# Mutating a minibinder against an XRE family regulator

The target was an XRE family transcriptional regulator from Campylobacterales, possibly a single domain of it. Its site was a mostly helical surface of aromatic and aliphatic side chains interspersed with charged ones.

Target sequence: MDTKAFKIKLIEAGLNNQEFAKLSGLNPKSITNWNQEGKFPPAWVEPFLDFYTKAKKYDNLIAAYPKLAQ

Starting binder, 91 residues: SLAMYIRMGVNLATKIIDTIQKIIKEHPQLVELVDELLDIAGDVFEIIDKLLEIAKDEDSDEIKELKKENKELKKQAKELKKENKKLKKQQ

In silico complex, binder last:
């Protein structure tokens, strides 16, 4: 995954770099370094964001049915 | 590790499947909600399958167990889809 795709997926997930760093346990400086020429997000970042996005979709869907959220 | 991310996906799929089972048992009229949840589960299985392909050369007991869990979850999802289709005909 290139840096442009990472930025798009991050926006689609509703996350900024600081929030992503907190969720993933990374130093925010590591994420900033990915935006530099010749750097790329590690291979695990894309599936991590994809799982996060699906979890949010599930949570939002269930939130419409309070009895299921209990 | 790659196993950690596969476990993350398997845990999410398990949560979705458990929720579907609860809906069918307790709220069988909510057939469209079950369909939406099955769609999310399908997307999660696709992500897990991509990770398992990347991890195909790993010979770890954890990856083998995750493959087994994923296969069982997919089987359960297929059965729940059939049950929900039957319920939709009864609406």
């Amino acid at each position: 995954m290139d840096t442009k795709a990472f930025k798009i997926k991050l926006i689609e997930a509703g996350l900024n770099n600081q929030e992503f760093a907190k969720l993933s346990g990374l130093n925010p400086k590591s994420i900033t370094n990915w935006n530099q020429e010749g750097k790329f997000p590690p291979a695990w970042v894309e599936p991590f964001l994809d799982f996060y996005t699906k979890a949010k979709k599930y949570d939002n869907l269930i939130a419409a049915y309070p009895k299921l959220a209990q | 590790s790659l196993a950690m991310y596969i476990r993350m996906g398997v845990n999410l799929a398990t949560k979705i499947i458990d929720t579907i089972q609860k809906i069918i048992k307790e709220h069988p009229q909510l057939v469209e909600l079950v369909d939406e949840l099955l769609d999310i589960a399908g997307d999660v299985f696709e992500i897990i399958d991509k990770l398992l392909e990347i991890a195909k050369d790993e010979d770890s007991d954890e990856i083998k167990e995750l493959k087994k869990e994923n296969k069982e979850l997919k089987k359960q999802a297929k059965e729940l889809k059939k049950e929900n289709k039957k319920l939709k005909k009864q609406q």

All structures and binding effects here were computed, and none was measured in an experiment. Each step mutated the binder and was compared with the parent, the best design up to that point.

## Step 1: Y5→A + L37→M

Binder Y5, in helix 1, rested on target W44 and F48, and L37, in helix 2, on target Y58, L61 and I62. Computed binding went down. A5 only grazed target W44 and F51, and M37 lost target L61, although binder M8 reached target Y52. Lost packing at either mutated position could explain the drop.

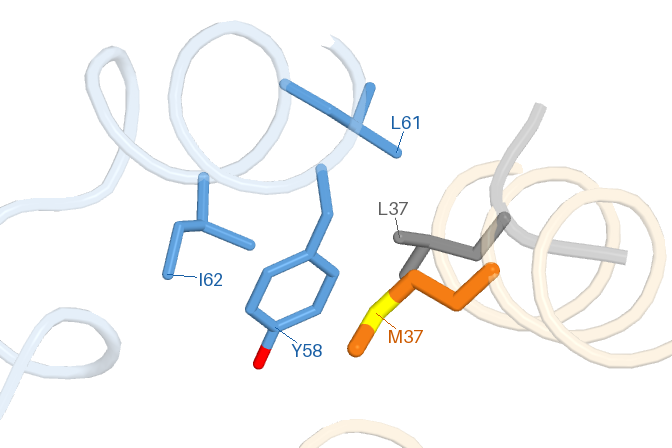
L37→M, with the old side chain in gray, the new one in orange, and target Y58, L61 and I62 in blue. Only one of the repeated predictions is pictured each time, with dashes for its possible hydrogen bonds; a bond that most other predictions lack is treated as absent in the text.

## Step 2: L37→N + D43→R

Binder L37 lay among target Y58, L61 and I62, while D43, further along helix 2, formed a salt bridge with target K54. Predicted binding was much weaker. N37 hardly reached its neighbours, and R43 still touched target K54 but without the bridge. An amide in a hydrophobic patch and adjacent positive charges were both plausible costs.

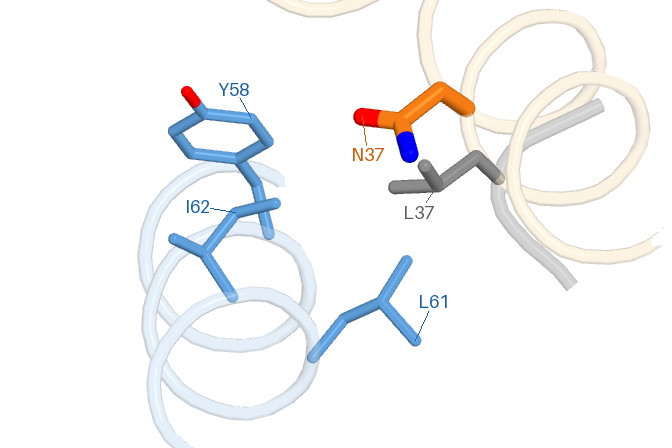
L37→N beside target Y58, L61 and I62.

## Step 3: Y5→F + K15→R

On binder helix 1, Y5 contacted target W44 and F48, and K15 lay against target Y58. The pair was predicted to be tolerated, and the parent stayed. F5 and R15 kept those contacts, and R15 added a salt bridge to target D59, perhaps too exposed to water to contribute much.

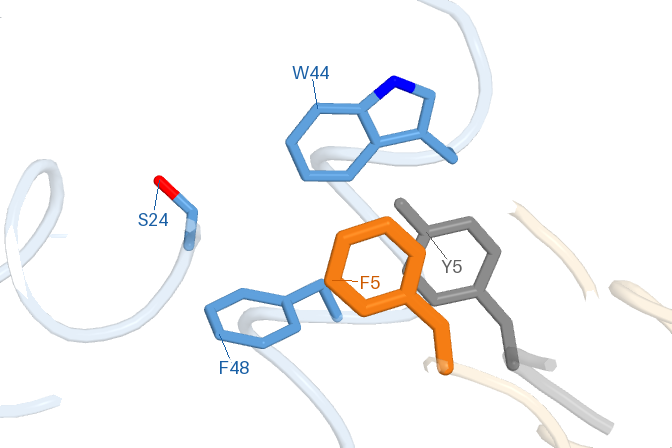
Y5→F with target S24, W44 and F48.

## Step 4: Y5→F + E36→K

Binder Y5 sat against target W44 and F48, and E36, in helix 2, against target L61. Computed binding hardly moved. Both replacements retained these partners, suggesting that this parent needed neither the tyrosine hydroxyl nor the glutamate's charge.

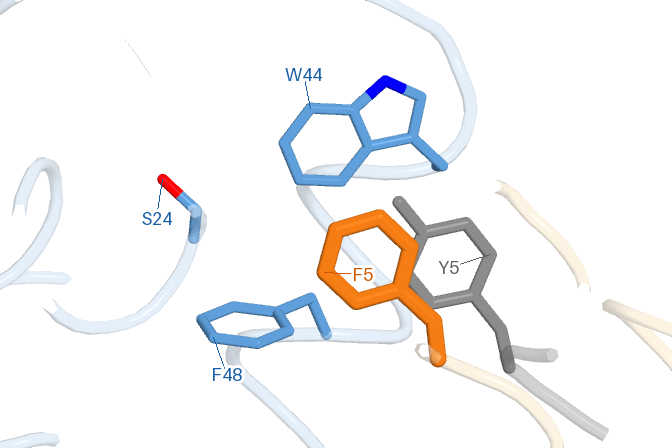
Y5→F near target S24, W44 and F48.

## Step 5: I40→R + L51→G

In binder helix 2, I40 leaned on target K57 and Y58, and L51 on target P47 and F51. The combination was predicted to be severely damaging. No reliable bound arrangement emerged, so new contacts could not be assigned. Arginine may have been repelled by target K57, and glycine may have cost both packing and helix stability.

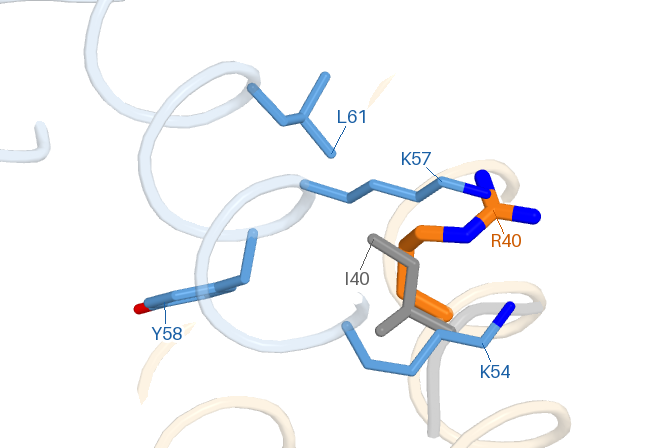
I40→R with target K54, K57, Y58 and L61.

## Step 6: E36→K

Binder E36, which touched target L61, was now mutated alone. Predicted binding was essentially unchanged. K36 met the same leucine, probably through the methylene groups that lysine and glutamate share.

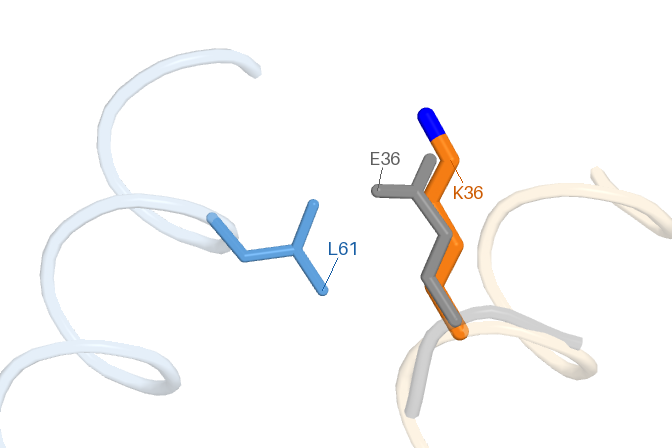
E36→K next to target L61.

## Step 7: Y5→L + I47→N

Binder Y5 met target W44 and F48, and I47, in helix 2, spanned target P47, D50 and F51. The variant was expected to bind about as well as the parent. L5 kept both aromatic partners, whereas N47 kept only target F51. Leucine apparently could stand in for the ring, and the wider reach of I47 seemed dispensable here.

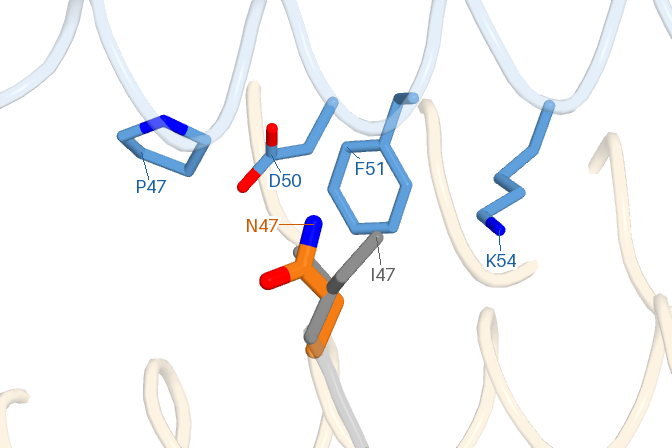
I47→N with target P47, D50, F51 and K54.

## Step 8: K15→M + H27→Y

Binder K15 lay on target Y58, and H27, in the loop between the helices, brushed target K67 and L68. Computed binding stayed level. M15 held target Y58 and Y27 settled onto target L68, while binder M8 lost target F51. These shifts may have been minor or may have cancelled out.

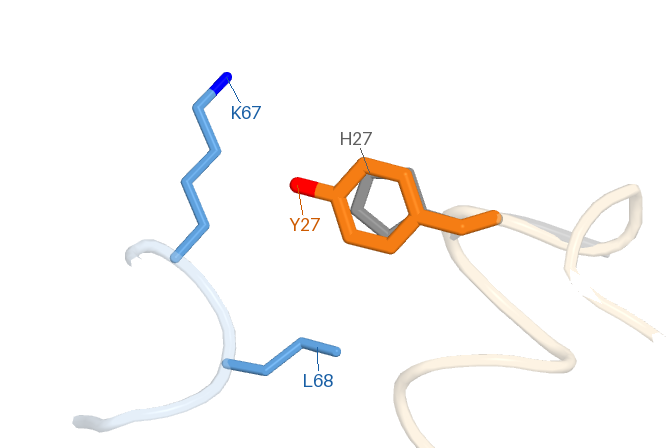
H27→Y beside target K67 and L68.

## Step 9: L37→R

Binder L37 was nestled against target Y58, L61 and I62. With arginine there, the design was expected to be a far weaker binder, and the complex could not be modelled with confidence. Forcing a long, charged side chain into a hydrophobic patch was the likely cause.

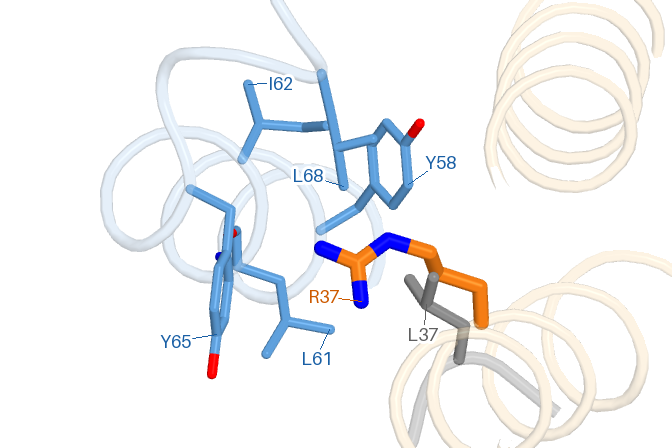
L37→R among target Y58, L61, I62, Y65 and L68.

## Step 10: L12→G

Binder L12, in helix 1, pressed against target K54 and A55. The mutation was predicted to be advantageous, and this design became the parent.

G12 only skimmed target F51, but other contacts shifted. Binder L2 reached target W44, and binder Y5 moved against target S24 and hydrogen-bonded to its backbone. In helix 2, V44 lost target K54, and I48 and L51 lost target F51. Glycine usually destabilizes a helix, but removing the leucine's bulk may have let helix 1 seat more favorably.

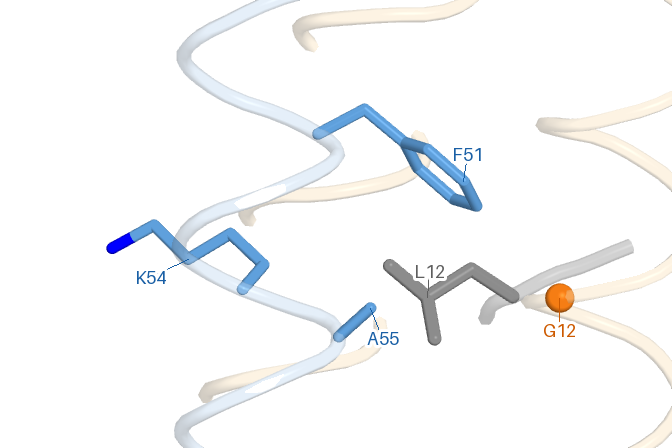
L12→G with target F51, K54 and A55.

## Step 11: V31→P + E36→Q

Binder V31, at the start of helix 2, had no lasting target contact, and E36 touched target L61. Predicted binding resembled that of the new parent. P31 stayed off the interface and Q36 kept target L61. Proline often fits a helix's first turn, which may explain its acceptance.

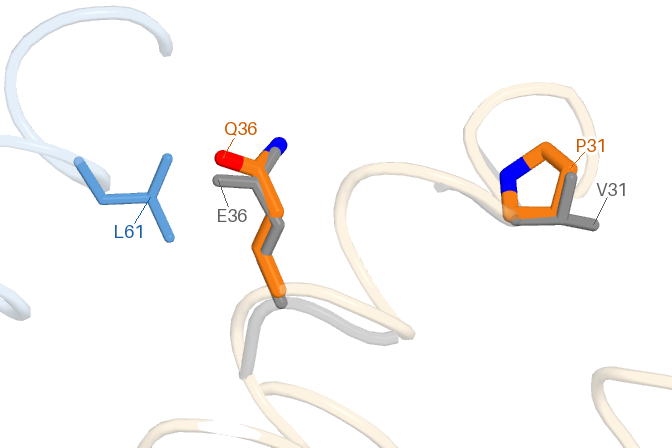
E36→Q and V31→P, shown with target L61.

## Step 12: G9→P + I17→V

In binder helix 1, G9 made only glancing contact with target F51, and I17 had no consistent target partner. Computed binding went up, and both mutations joined G12 in the parent.

P9 packed against target F51, while V17 remained uninvolved. Binder V44 regained target K54, whereas binder M8 and I54 lost target F51 and W44, respectively. Proline rings pair well with aromatic faces, making P9 the likelier contributor despite its tendency to disturb helices, but neither mutation was tested alone.

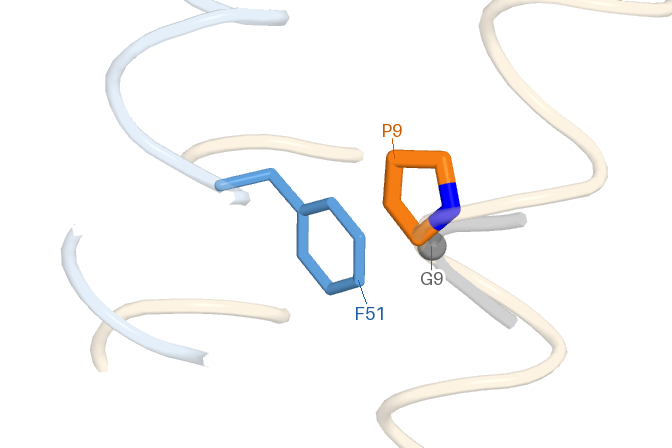
G9→P beside target F51.

## Step 13: K15→D

Binder K15 ran alongside target Y58. Aspartate was predicted to be tolerated, with no clear gain. The shorter D15 scarcely reached that ring, and binder T19 also lost its packing there, suggesting that these particular contacts contributed little.

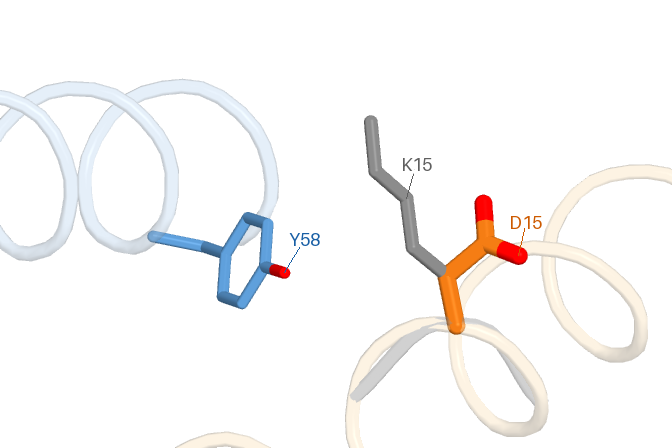
K15→D next to target Y58.

## Step 14: I40→W

Binder I40 fitted against target K57 and Y58. Predicted binding was weaker with tryptophan. W40 kept both partners and binder K15 gained a salt bridge to target D59, but binder T19, L30 and L37 lost packing against target Y58, Y65 and L61, respectively. The large indole probably pushed the neighbouring surfaces apart.

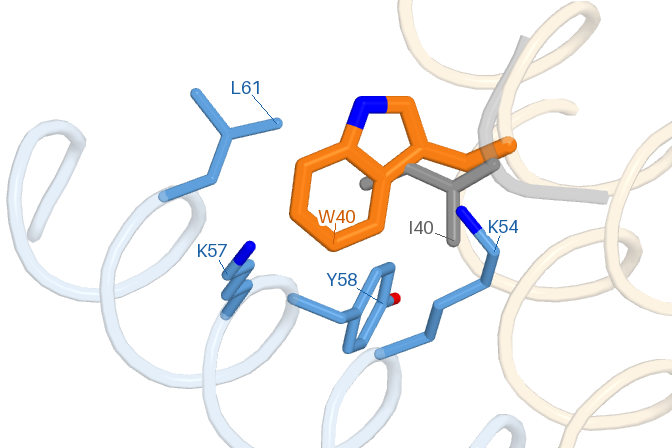
I40→W with target K54, K57, Y58 and L61.

## Step 15: Y5→T + I47→V

In this parent, binder Y5 touched target S24, W44 and F48 and hydrogen-bonded to the S24 backbone, while I47 covered target P47, D50 and F51. The pair was predicted to be damaging.

T5 kept the aromatic partners but lost target S24, and V47 kept all of its contacts. Binder K50 and I54 picked up target P47 and W44, respectively, and binder V44 lost target K54. Shortening position 5 seemed the likelier cause, though it was not isolated.

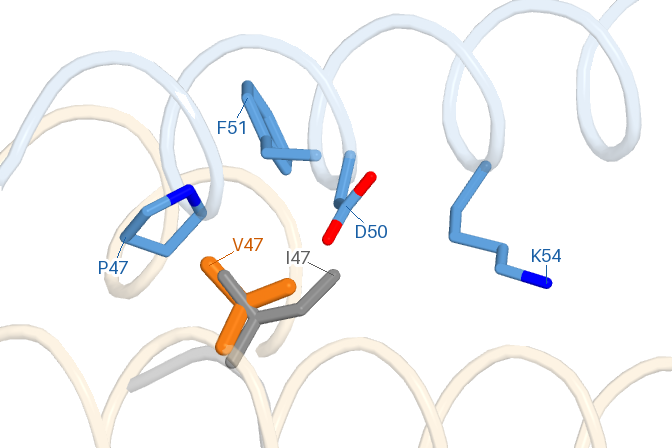
I47→V with target P47, D50, F51 and K54.

## Step 16: I54→H

Binder I54, in helix 2, touched target A43 at one end of the site. Computed binding held steady. H54 kept that contact and added target W44, and binder K50 reached target P47. The contacts did not explain the lack of benefit.

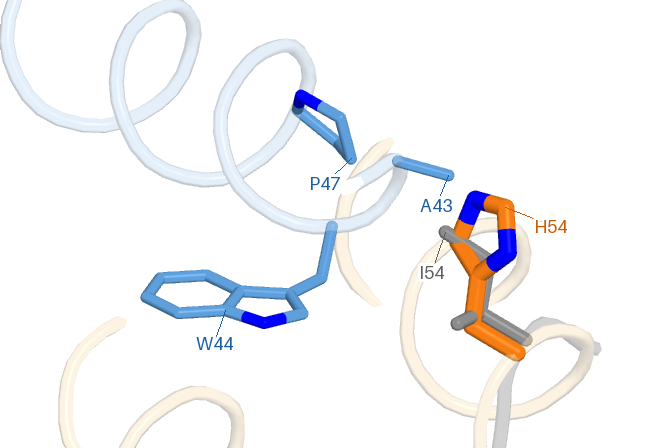
I54→H near target A43, W44 and P47.

## Step 17: I47→L

Binder I47 lay across target P47, D50 and F51. The leucine variant was expected to be a comparable binder. L47 met the same residues, consistent with its similar size and hydrophobicity.

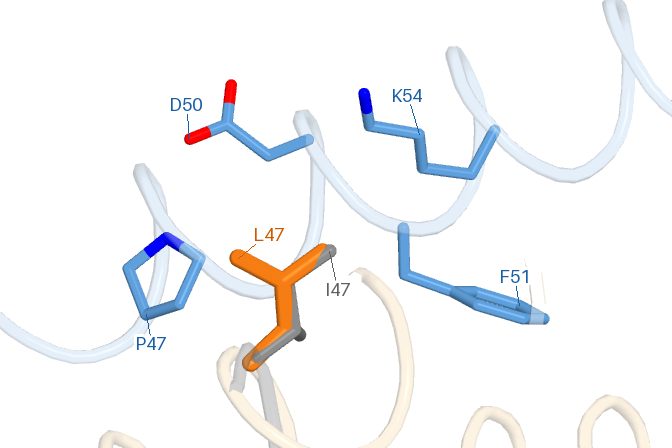
I47→L beside target P47, D50, F51 and K54.

## Step 18: L33→A

Binder L33, early in helix 2, contacted target L61 and Y65. The truncation was predicted to be tolerated, and the parent was retained. A33 kept only target Y65, binder L37 lost target I62, and binder H27 gained target K67. This end of the interface may have had room to adjust.

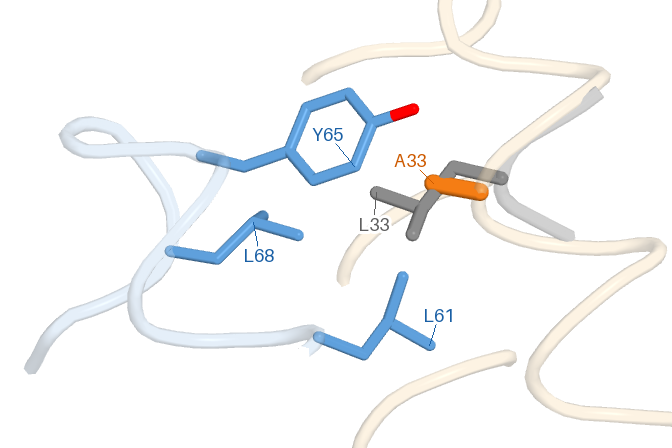
L33→A with target L61, Y65 and L68.

## Final design: G9→P + L12→G + I17→V

The best design came from step 12, and its predicted binding was far stronger than that of the starting binder. Its interface was modelled with confidence.

Final sequence: SLAMYIRMPVNGATKIVDTIQKIIKEHPQLVELVDELLDIAGDVFEIIDKLLEIAKDEDSDEIKELKKENKELKKQAKELKKENKKLKKQQ

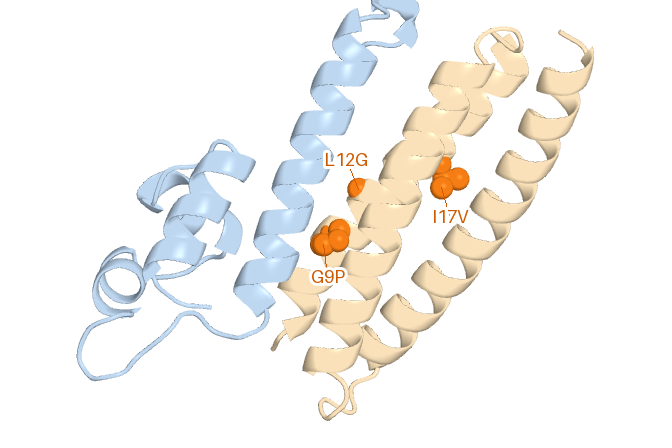
The final complex, with the target in pale blue, the binder in pale orange and the side chains that differ from the start as orange spheres.

## What the target wants from a binder

The predictions favored hydrophobic side chains of moderate size around target Y58, L61 and I62, supplied by binder L37 and I40. Arginine at 37 and tryptophan at 40 were each predicted to be damaging alone. Pairs containing L37→M, L37→N, I40→R, D43→R or L51→G were also disfavored, which argued for keeping the original residues, although individual blame remained uncertain.

Near target F51, K54 and A55, the predictions favored little bulk on binder helix 1: glycine over leucine at 12, and probably proline at 9. At binder position 5, phenylalanine and leucine were accepted against target W44 and F48 in the starting design, while pairs containing alanine or threonine lowered computed binding. Tyrosine was the best-supported choice there, as it also reached the target S24 backbone once G12 was present.

Binder positions 15, 27, 31, 33, 36 and 54 accepted the replacements tried, and 47 accepted leucine or, in one pair, asparagine. Extra contacts at such positions brought no clear predicted gain. Overall, the predictions favored a close hydrophobic fit, with no added charge or oversized ring in the patch around target Y58.